# Nanobody designs against a Serinicoccus TorD/DmsD family chaperone

Target, a TorD/DmsD family molecular chaperone from Serinicoccus: MSVLPGPAGAALADALDDVAAAWTVLSTAFGREPEQAFVDALRSPEQLAAWPYEDPATSGGVRLLVRSGRGHDGRPESLEALRQDHRRLFVGPRPLLAAPWESVHRSRGGLVFDVQTLQVRDFYRRFGLQSPLLNKEPDDHVALEASFVATLALRALDALEVGDADGAEELVTGIRSFTDQHLQQWVPDLLERVEEHAETDYHLGLAGLTRGALGQLHHLGVASTLS

Starting binder, a nanobody (VHH) numbered sequentially along its chain: QVQLVESGGSLVQPGGSLRLSCAASGRSFGLEAMGWFRQAPGKEREFVAAIRLKRGSTNYADSAKGRFTLSRDNTKNTVYLQMNSLKPDDTAVYYCAAAPFGFYRLLRGNPDYWGQGTQVTVSS

Backbone model:
Amino acid sequence: MSVLPGPAGAALADALDDVAAAWTVLSTAFGREPEQAFVDALRSPEQLAAWPYEDPATSGGVRLLVRSGRGHDGRPESLEALRQDHRRLFVGPRPLLAAPWESVHRSRGGLVFDVQTLQVRDFYRRFGLQSPLLNKEPDDHVALEASFVATLALRALDALEVGDADGAEELVTGIRSFTDQHLQQWVPDLLERVEEHAETDYHLGLAGLTRGALGQLHHLGVASTLS
Amino acid sequence: QVQLVESGGSLVQPGGSLRLSCAASGRSFGLEAMGWFRQAPGKEREFVAAIRLKRGSTNYADSAKGRFTLSRDNTKNTVYLQMNSLKPDDTAVYYCAAAPFGFYRLLRGNPDYWGQGTQVTVSS
Repeated sequence: MSVLPGPAGAALADALDDVAAAWTVLSTAFGREPEQAFVDALRSPEQLAAWPYEDPATSGGVRLLVRSGRGHDGRPESLEALRQDHRRLFVGPRPLLAAPWESVHRSRGGLVFDVQTLQVRDFYRRFGLQSPLLNKEPDDHVALEASFVATLALRALDALEVGDADGAEELVTGIRSFTDQHLQQWVPDLLERVEEHAETDYHLGLAGLTRGALGQLHHLGVASTLS
Repeated sequence: QVQLVESGGSLVQPGGSLRLSCAASGRSFGLEAMGWFRQAPGKEREFVAAIRLKRGSTNYADSAKGRFTLSRDNTKNTVYLQMNSLKPDDTAVYYCAAAPFGFYRLLRGNPDYWGQGTQVTVSS
């Protein structure tokens, strides 16, 4: 049964487009060393005006990203400064200022590759996904968790396009469950560490975008009954 | 800032063919979709066709199905609209449209970027 182009299906498709787009960008931003073309786009006021979310955390993040690109007194934050901050926060050497693995924030010993890593891998497998990845990255890296959400959103859009309402609902439920059981349980702590330790407006802005995007995942697929 | 430049609009006889192209330039996170709309004199702008750039899937208005084919060349950030079996009712200004986000918003006429348009005239 097709839910497109009915009003409820159109609203869900719009929300899924937003999730796929935002979480793809966030996956790249956390998972890769800053690269000039990506950084230029993420700091562009024109591109950020098209960002799908407008909550207060997102709005604050947008202002910081724009400021990173314009600079105080006209001196933009340099690519090398962004790369140095990225390495300080997420790459090493240890201890990391904002360790990008779920298990570090949730395990008793603060260990990389602990029970949360296996739980996340099991979650990916339920949807027929495997993250062979990204050379030696444990499955619970924030960039991989973000990529999983974006992937499920894209598959939900595919399901809607062929009239597979049950498949789309299963994928939306998967996104919400993964958010509740994993992303929400540690990403706020990760972002707090970024906000505390980042030396660039770029990474402070990234934290704001991520807070907003995370909040929006809780609304995915929920029909409004309050209006 | 993404700029869209259309080309290929021309005068053609009924039953003829035309190929429109639209090149995207400028920086973006990535464009999810590009497409074509058209506006005939005295009428509202209407959807013609759209393509998801990464996945290649297409969507066509009923008036275009079977006659128009949308394709992409991601190495040039360009989409092409091949229009066959043209009818006088196809006479319009054809606008390229693009969306870095919201493929379905593009389908509904709310893209983030528009081109300047290219005139297609099918004379009887």

All structures and binding effects here are computed, not measured.

Design 1. S28A and F29S remove a hydroxyl and an aromatic ring from the binder's CDR1. Neither old residue has known contacts, as the starting binder cannot be placed reliably on the target. The pair is predicted to make it bind worse. Its placement stays uncertain, so no contact explains the drop, and the starting sequence is kept.

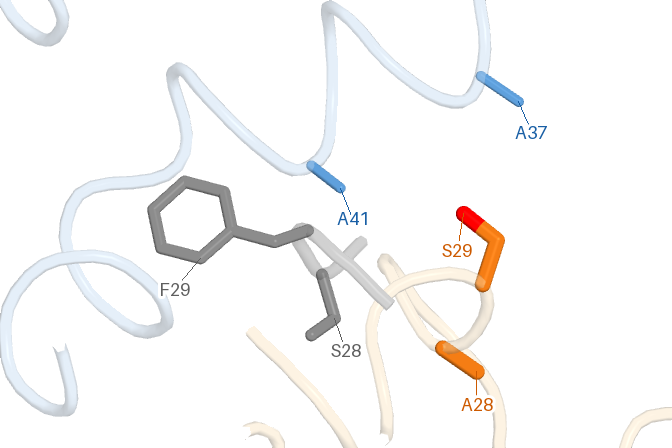
S28A and F29S near target A37 and A41, with the old binder laid onto the new pose; old side chains are gray, new ones orange and target residues blue. Each close-up shows one of several predicted models, with close polar atoms joined by dashes; the text goes by what most predictions agree on, which may be fewer bonds.

Design 2. F29A and G30L in CDR1 are combined with Y104R in CDR3, again at positions without established contacts. From what the model says, they likely enhance binding greatly, and this becomes the best design so far. A defined pose emerges, with A29 against target A37 and L30 among target V25, F38, A41 and L42. R104 lies along target A13, D14 and D17, forming a salt bridge with D14 and a backbone hydrogen bond to D17. Leucine plausibly suits the hydrophobic patch and arginine the acidic one, though no single mutation can be credited.

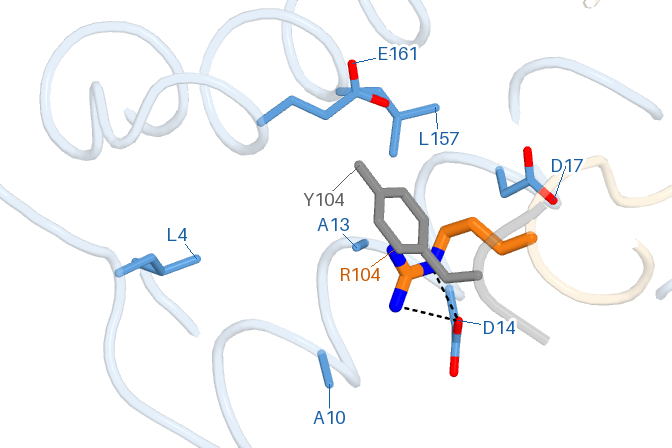
Y104R with target A10, A13, D14 and D17 among the surrounding residues.

Design 3. P100L replaces a CDR3 proline that rests against target Q47. The variant shows improved predicted binding and is carried forward. L100 still touches Q47, while binder R27 gains contact with target S44 and binder Y113 loses contact with target E46. Freeing the backbone from the proline ring may let the loops settle better.

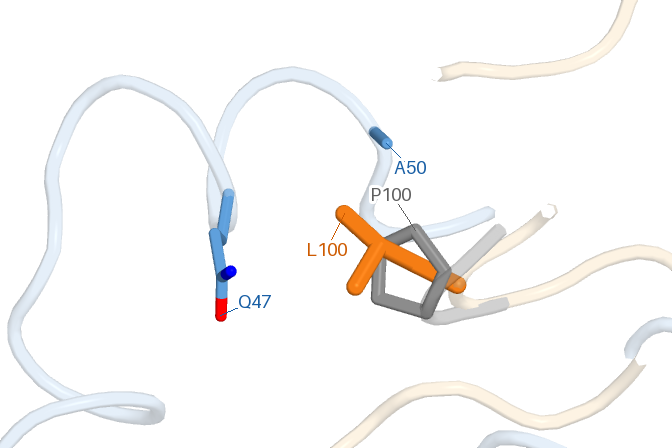
P100L beside target Q47 and A50.

Design 4. L30V shortens the CDR1 side chain that meets target V25, F38, A41 and L42, and Y113E replaces a CDR3 tyrosine hydrogen-bonded to target Q47. The predicted affinity falls far below that of the best design so far, and both are dropped. The binder no longer has a reliable pose. Valine may be too short for the patch, or glutamate unwelcome near target E46.

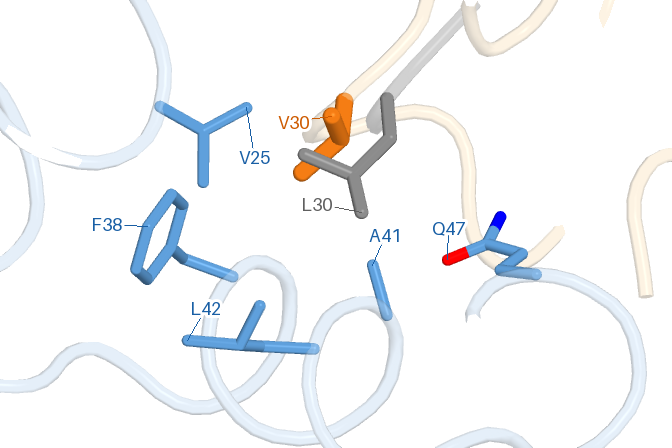
L30V with target V25, F38, A41, L42 and Q47.

Design 5. L30Y puts a ring at the same hydrophobic patch, and Y113S shortens the binder's partner for target Q47. R52F replaces a CDR2 arginine that forms a salt bridge with target D17 and leans on target L154. In this binder, the three sharply reduce predicted binding and are not kept. The pose becomes uncertain. Crowding at position 30 and the loss of either polar contact are all possible causes.

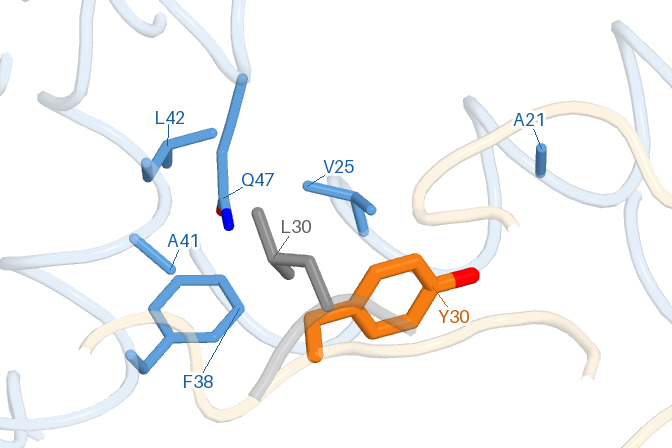
L30Y laid onto the earlier design's pose, near target V25, F38, A41 and L42.

Design 6. R27I, R55Q and R104K replace three binder arginines. R27 in CDR1 lies across target D40, A41, S44 and Q47, with a backbone hydrogen bond to Q47; R55 in CDR2 touches target L154; and R104 spans target A13, D14 and D17. The predicted binding is much worse, so the arginines stay. Q55 still meets L154, but I27 makes no lasting contact, and K104 holds only D17, losing the D14 salt bridge despite its charge. Binder A29 shifts from target A37 to F38, and binder Y113 loses its bond to Q47. The losses at 27 and 104 are likely contributors.

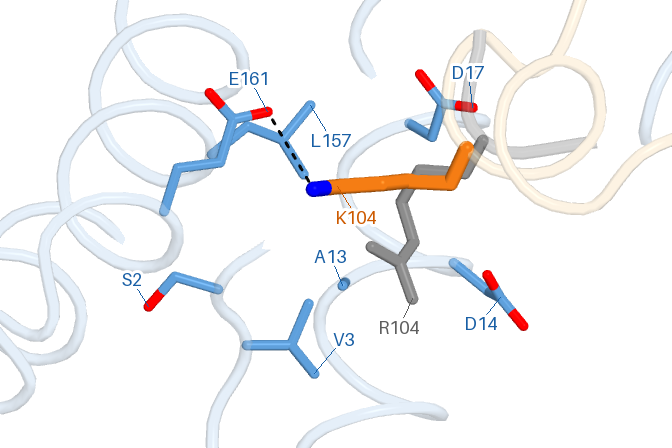
R104K with target A13, D14 and D17 among the surrounding residues.

Design 7. R27G removes the binder side chain that runs along target D40, A41, S44 and Q47. It is predicted to make the nanobody bind worse and is set aside. G27 keeps the backbone hydrogen bond to Q47, but the packing disappears, as does binder Y113's bond to Q47. The arginine side chain therefore seems to contribute in its own right.

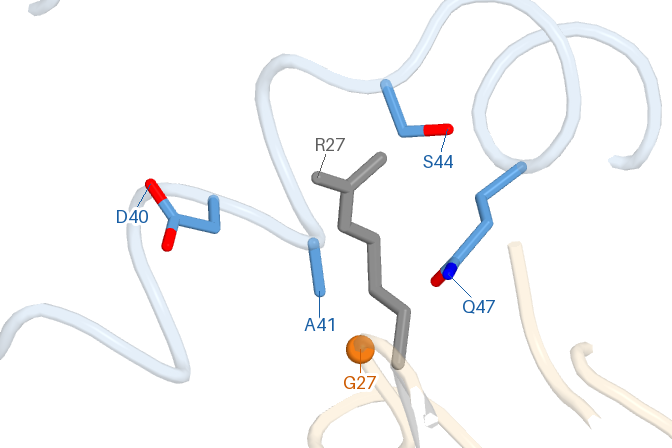
R27G with target D40, A41, S44 and Q47.

Design 8. F103N and R104V change neighbors in CDR3. Both old residues make backbone hydrogen bonds to target D17, and R104 also touches target A13 and pairs with target D14. According to the model, the mutations likely diminish binding, and neither is retained. Both backbone bonds survive and V104 still meets A13 and D17. The missing D14 salt bridge is the likeliest cause, although F103N may share the cost.

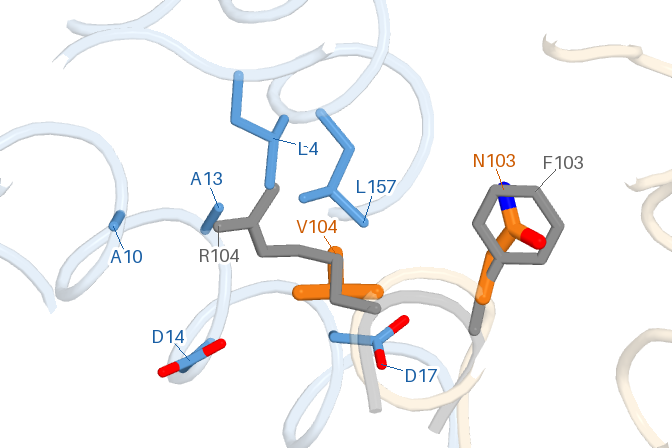
F103N and R104V near target A13, D14 and D17.

Design 9. L30Y is now paired with R52W, placing large rings where the binder meets the target's V25/F38 patch and its D17 and L154. The variant shows greatly reduced predicted binding and is discarded. It cannot be placed with confidence. Since binder Y113 is intact here, changes at 30 and 52 suffice to disrupt the pose, perhaps through excess bulk and lost charge.

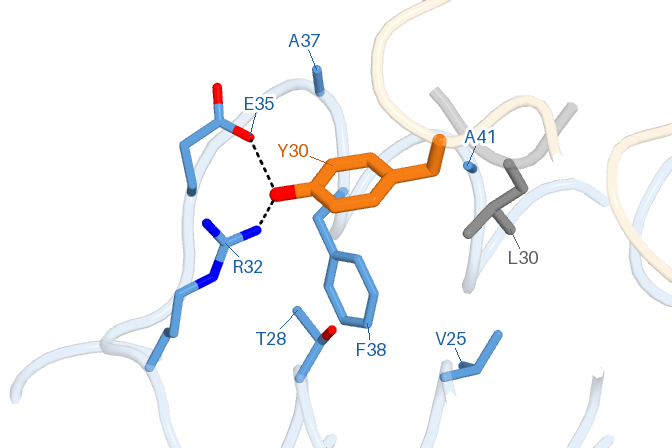
L30Y with target V25, T28, R32, E35, A37, F38 and A41.

Design 10. F103P alters a CDR3 residue whose contact is a backbone hydrogen bond to target D17. Its computed affinity trails the best design so far by a wide margin, so F103 stays. P103 only grazes D17. The interface shifts: binder R104 leaves target A13, E32 moves away from target D17, R105 bonds to the backbone of target A50, and Y113 engages target E46. Proline has no backbone NH to donate, which probably explains the lost bond; asparagine preserved it in design 8.

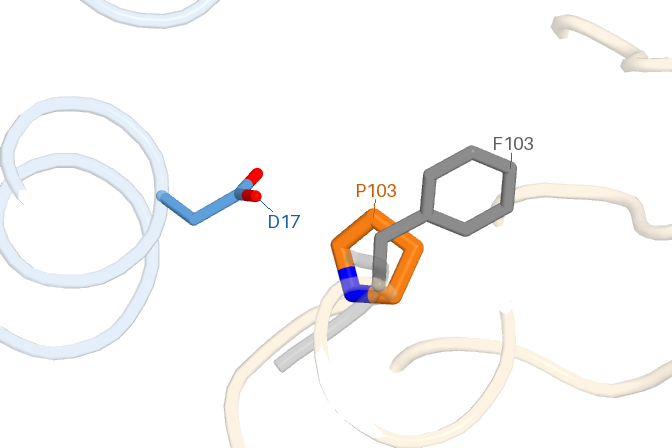
F103P beside target D17.

Design 11. L30A trims the binder's contact with the V25/F38 patch, and F101A removes a CDR3 ring lying against target A50, W51 and P52. R108L replaces a CDR3 arginine paired with target D14. Together they are expected to reduce binding severely, and all are dropped. No dependable pose remains. Losing hydrophobic surface and a charge pair at once is a plausible cause, but their shares are unknown.

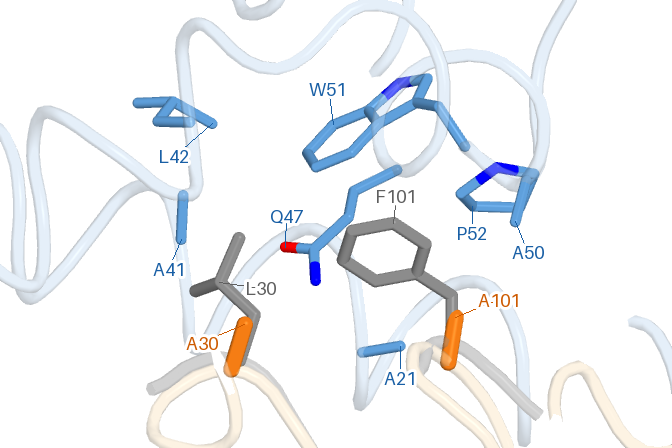
F101A and L30A laid onto the earlier design's pose, near target A41, L42, A50, W51 and P52.

Design 12. E32Q neutralizes a CDR1 glutamate that touches target A21 and sits close to the like-charged target D17. R108K swaps the binder's basic residue opposite target D14. The predicted verdict is a large improvement, making this the best design so far. Q32 stays against A21 and now hydrogen-bonds to its backbone, K108 keeps the salt bridge, and binder R104 adds packing against D14. Trading repulsion for a hydrogen bond is the likely benefit, although E32Q is not tested alone.

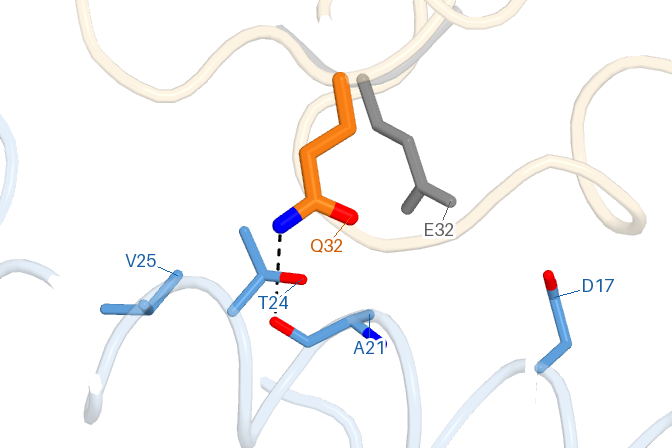
E32Q with target D17, A21, T24 and V25.

Design 13. R52I replaces the CDR2 arginine that pairs with target D17 and touches target L154. It is predicted to make the binder hold the target less well, so R52 remains. I52 loses the salt bridge and only brushes L154. This position appears to need both length and positive charge.

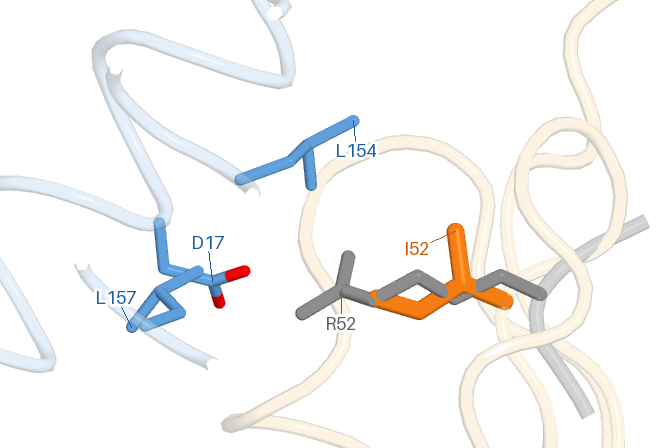
R52I with target D17, L154 and L157.

Design 14. F101Y adds a hydroxyl to the binder ring that now rests against target V25, A50, W51 and P52. K108Y replaces the lysine paired with target D14. From what the model says, they likely have little effect on binding, and they are not adopted. Y101 keeps the ring's contacts and reaches target Q47, bonding to its backbone. Y108 touches and hydrogen-bonds to D14, while binder R104 loses its packing there. The new hydrogen bonds may roughly offset the lost salt bridge at 108.

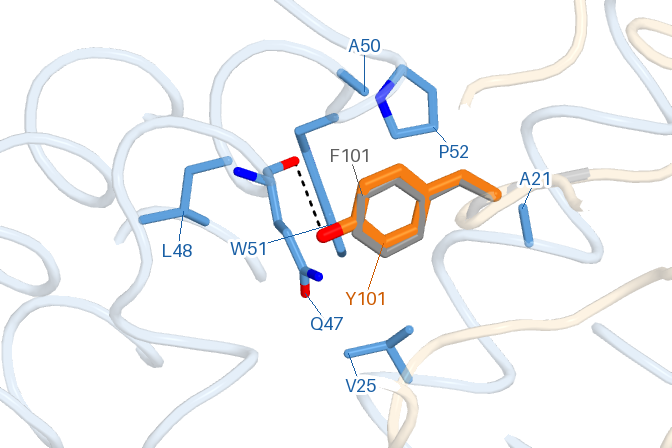
F101Y with target V25, Q47, A50, W51 and P52 among the surrounding residues.

Design 15. R52H and N59T both lie in CDR2. R52 contacts target D17 and L154, and N59 hydrogen-bonds to target E161 and the backbone of target M1. The variant shows reduced predicted binding and is not carried forward. H52 keeps L154 but lacks the salt bridge, and T59 has no persistent contact. Binder R104 also loses packing against target D14, and a new bond from binder Q1 to target S44 apparently cannot make up for these losses.

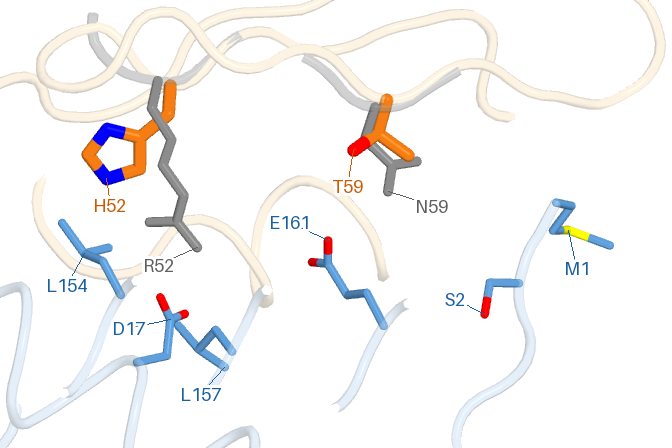
R52H and N59T with target M1, S2, D17, L154, L157 and E161.

Design 16. S28T changes a CDR1 residue with no stable target contact, and K54D reverses the charge of a CDR2 residue that only skims target T24. The predicted affinity exceeds that of the best design so far, and both are kept. T28 still makes no steady contact and D54 still skims T24, so the contacts do not explain the gain.

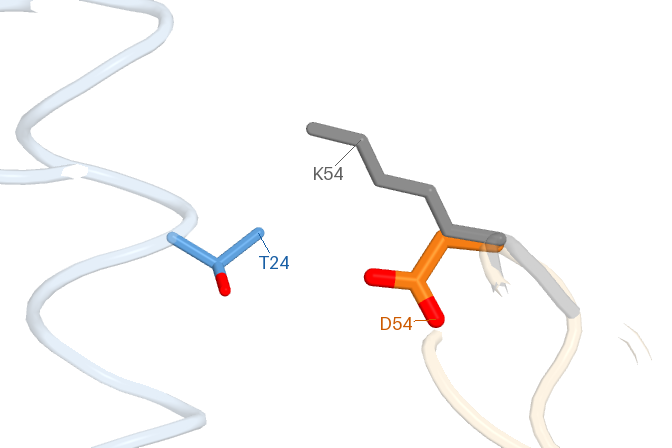
K54D beside target T24.

Design 16 is the best overall, with a confidently modelled interface and far better predicted binding than the start. It carries S28T, F29A, G30L, E32Q, K54D, P100L, Y104R and R108K.

Final binder: QVQLVESGGSLVQPGGSLRLSCAASGRTALLQAMGWFRQAPGKEREFVAAIRLDRGSTNYADSAKGRFTLSRDNTKNTVYLQMNSLKPDDTAVYYCAAALFGFRRLLKGNPDYWGQGTQVTVSS

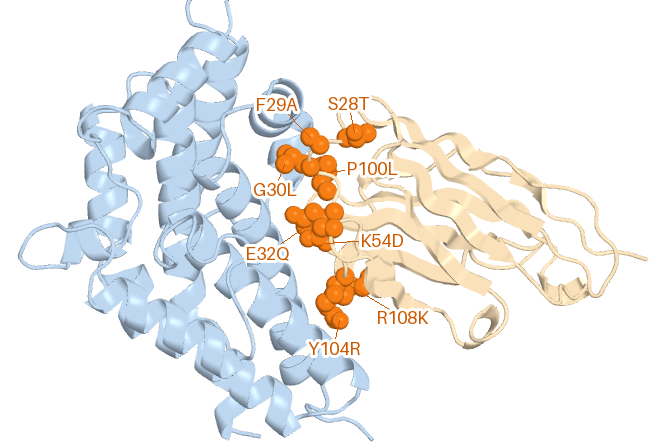
The whole final complex, with the target pale blue, the binder pale orange and side chains that differ from the start as orange spheres.

The predictions favor positive charge facing the target's helical D14 and D17: arginine at binder positions 52 and 104, and lysine at 108, where tyrosine is tolerated alongside F101Y. They also favor neutral glutamine at nearby position 32 and a backbone at 103 that can hydrogen-bond to D17.

On the hydrophobic surfaces, they favor binder L30 against target V25, F38, A41 and L42, A29 against target A37, and an aromatic ring at 101 against target A50, W51 and P52. Binder R27, L100 and Y113 gather around target Q47, while R55 and N59 reach target L154 and E161.

The predictions argue against proline at 103, removing the side chain at 27, losing the salt bridges from 52 or 104, and probably an acidic residue at 32. Every design that replaces L30 with a smaller or larger residue loses its pose, though each carries other mutations too.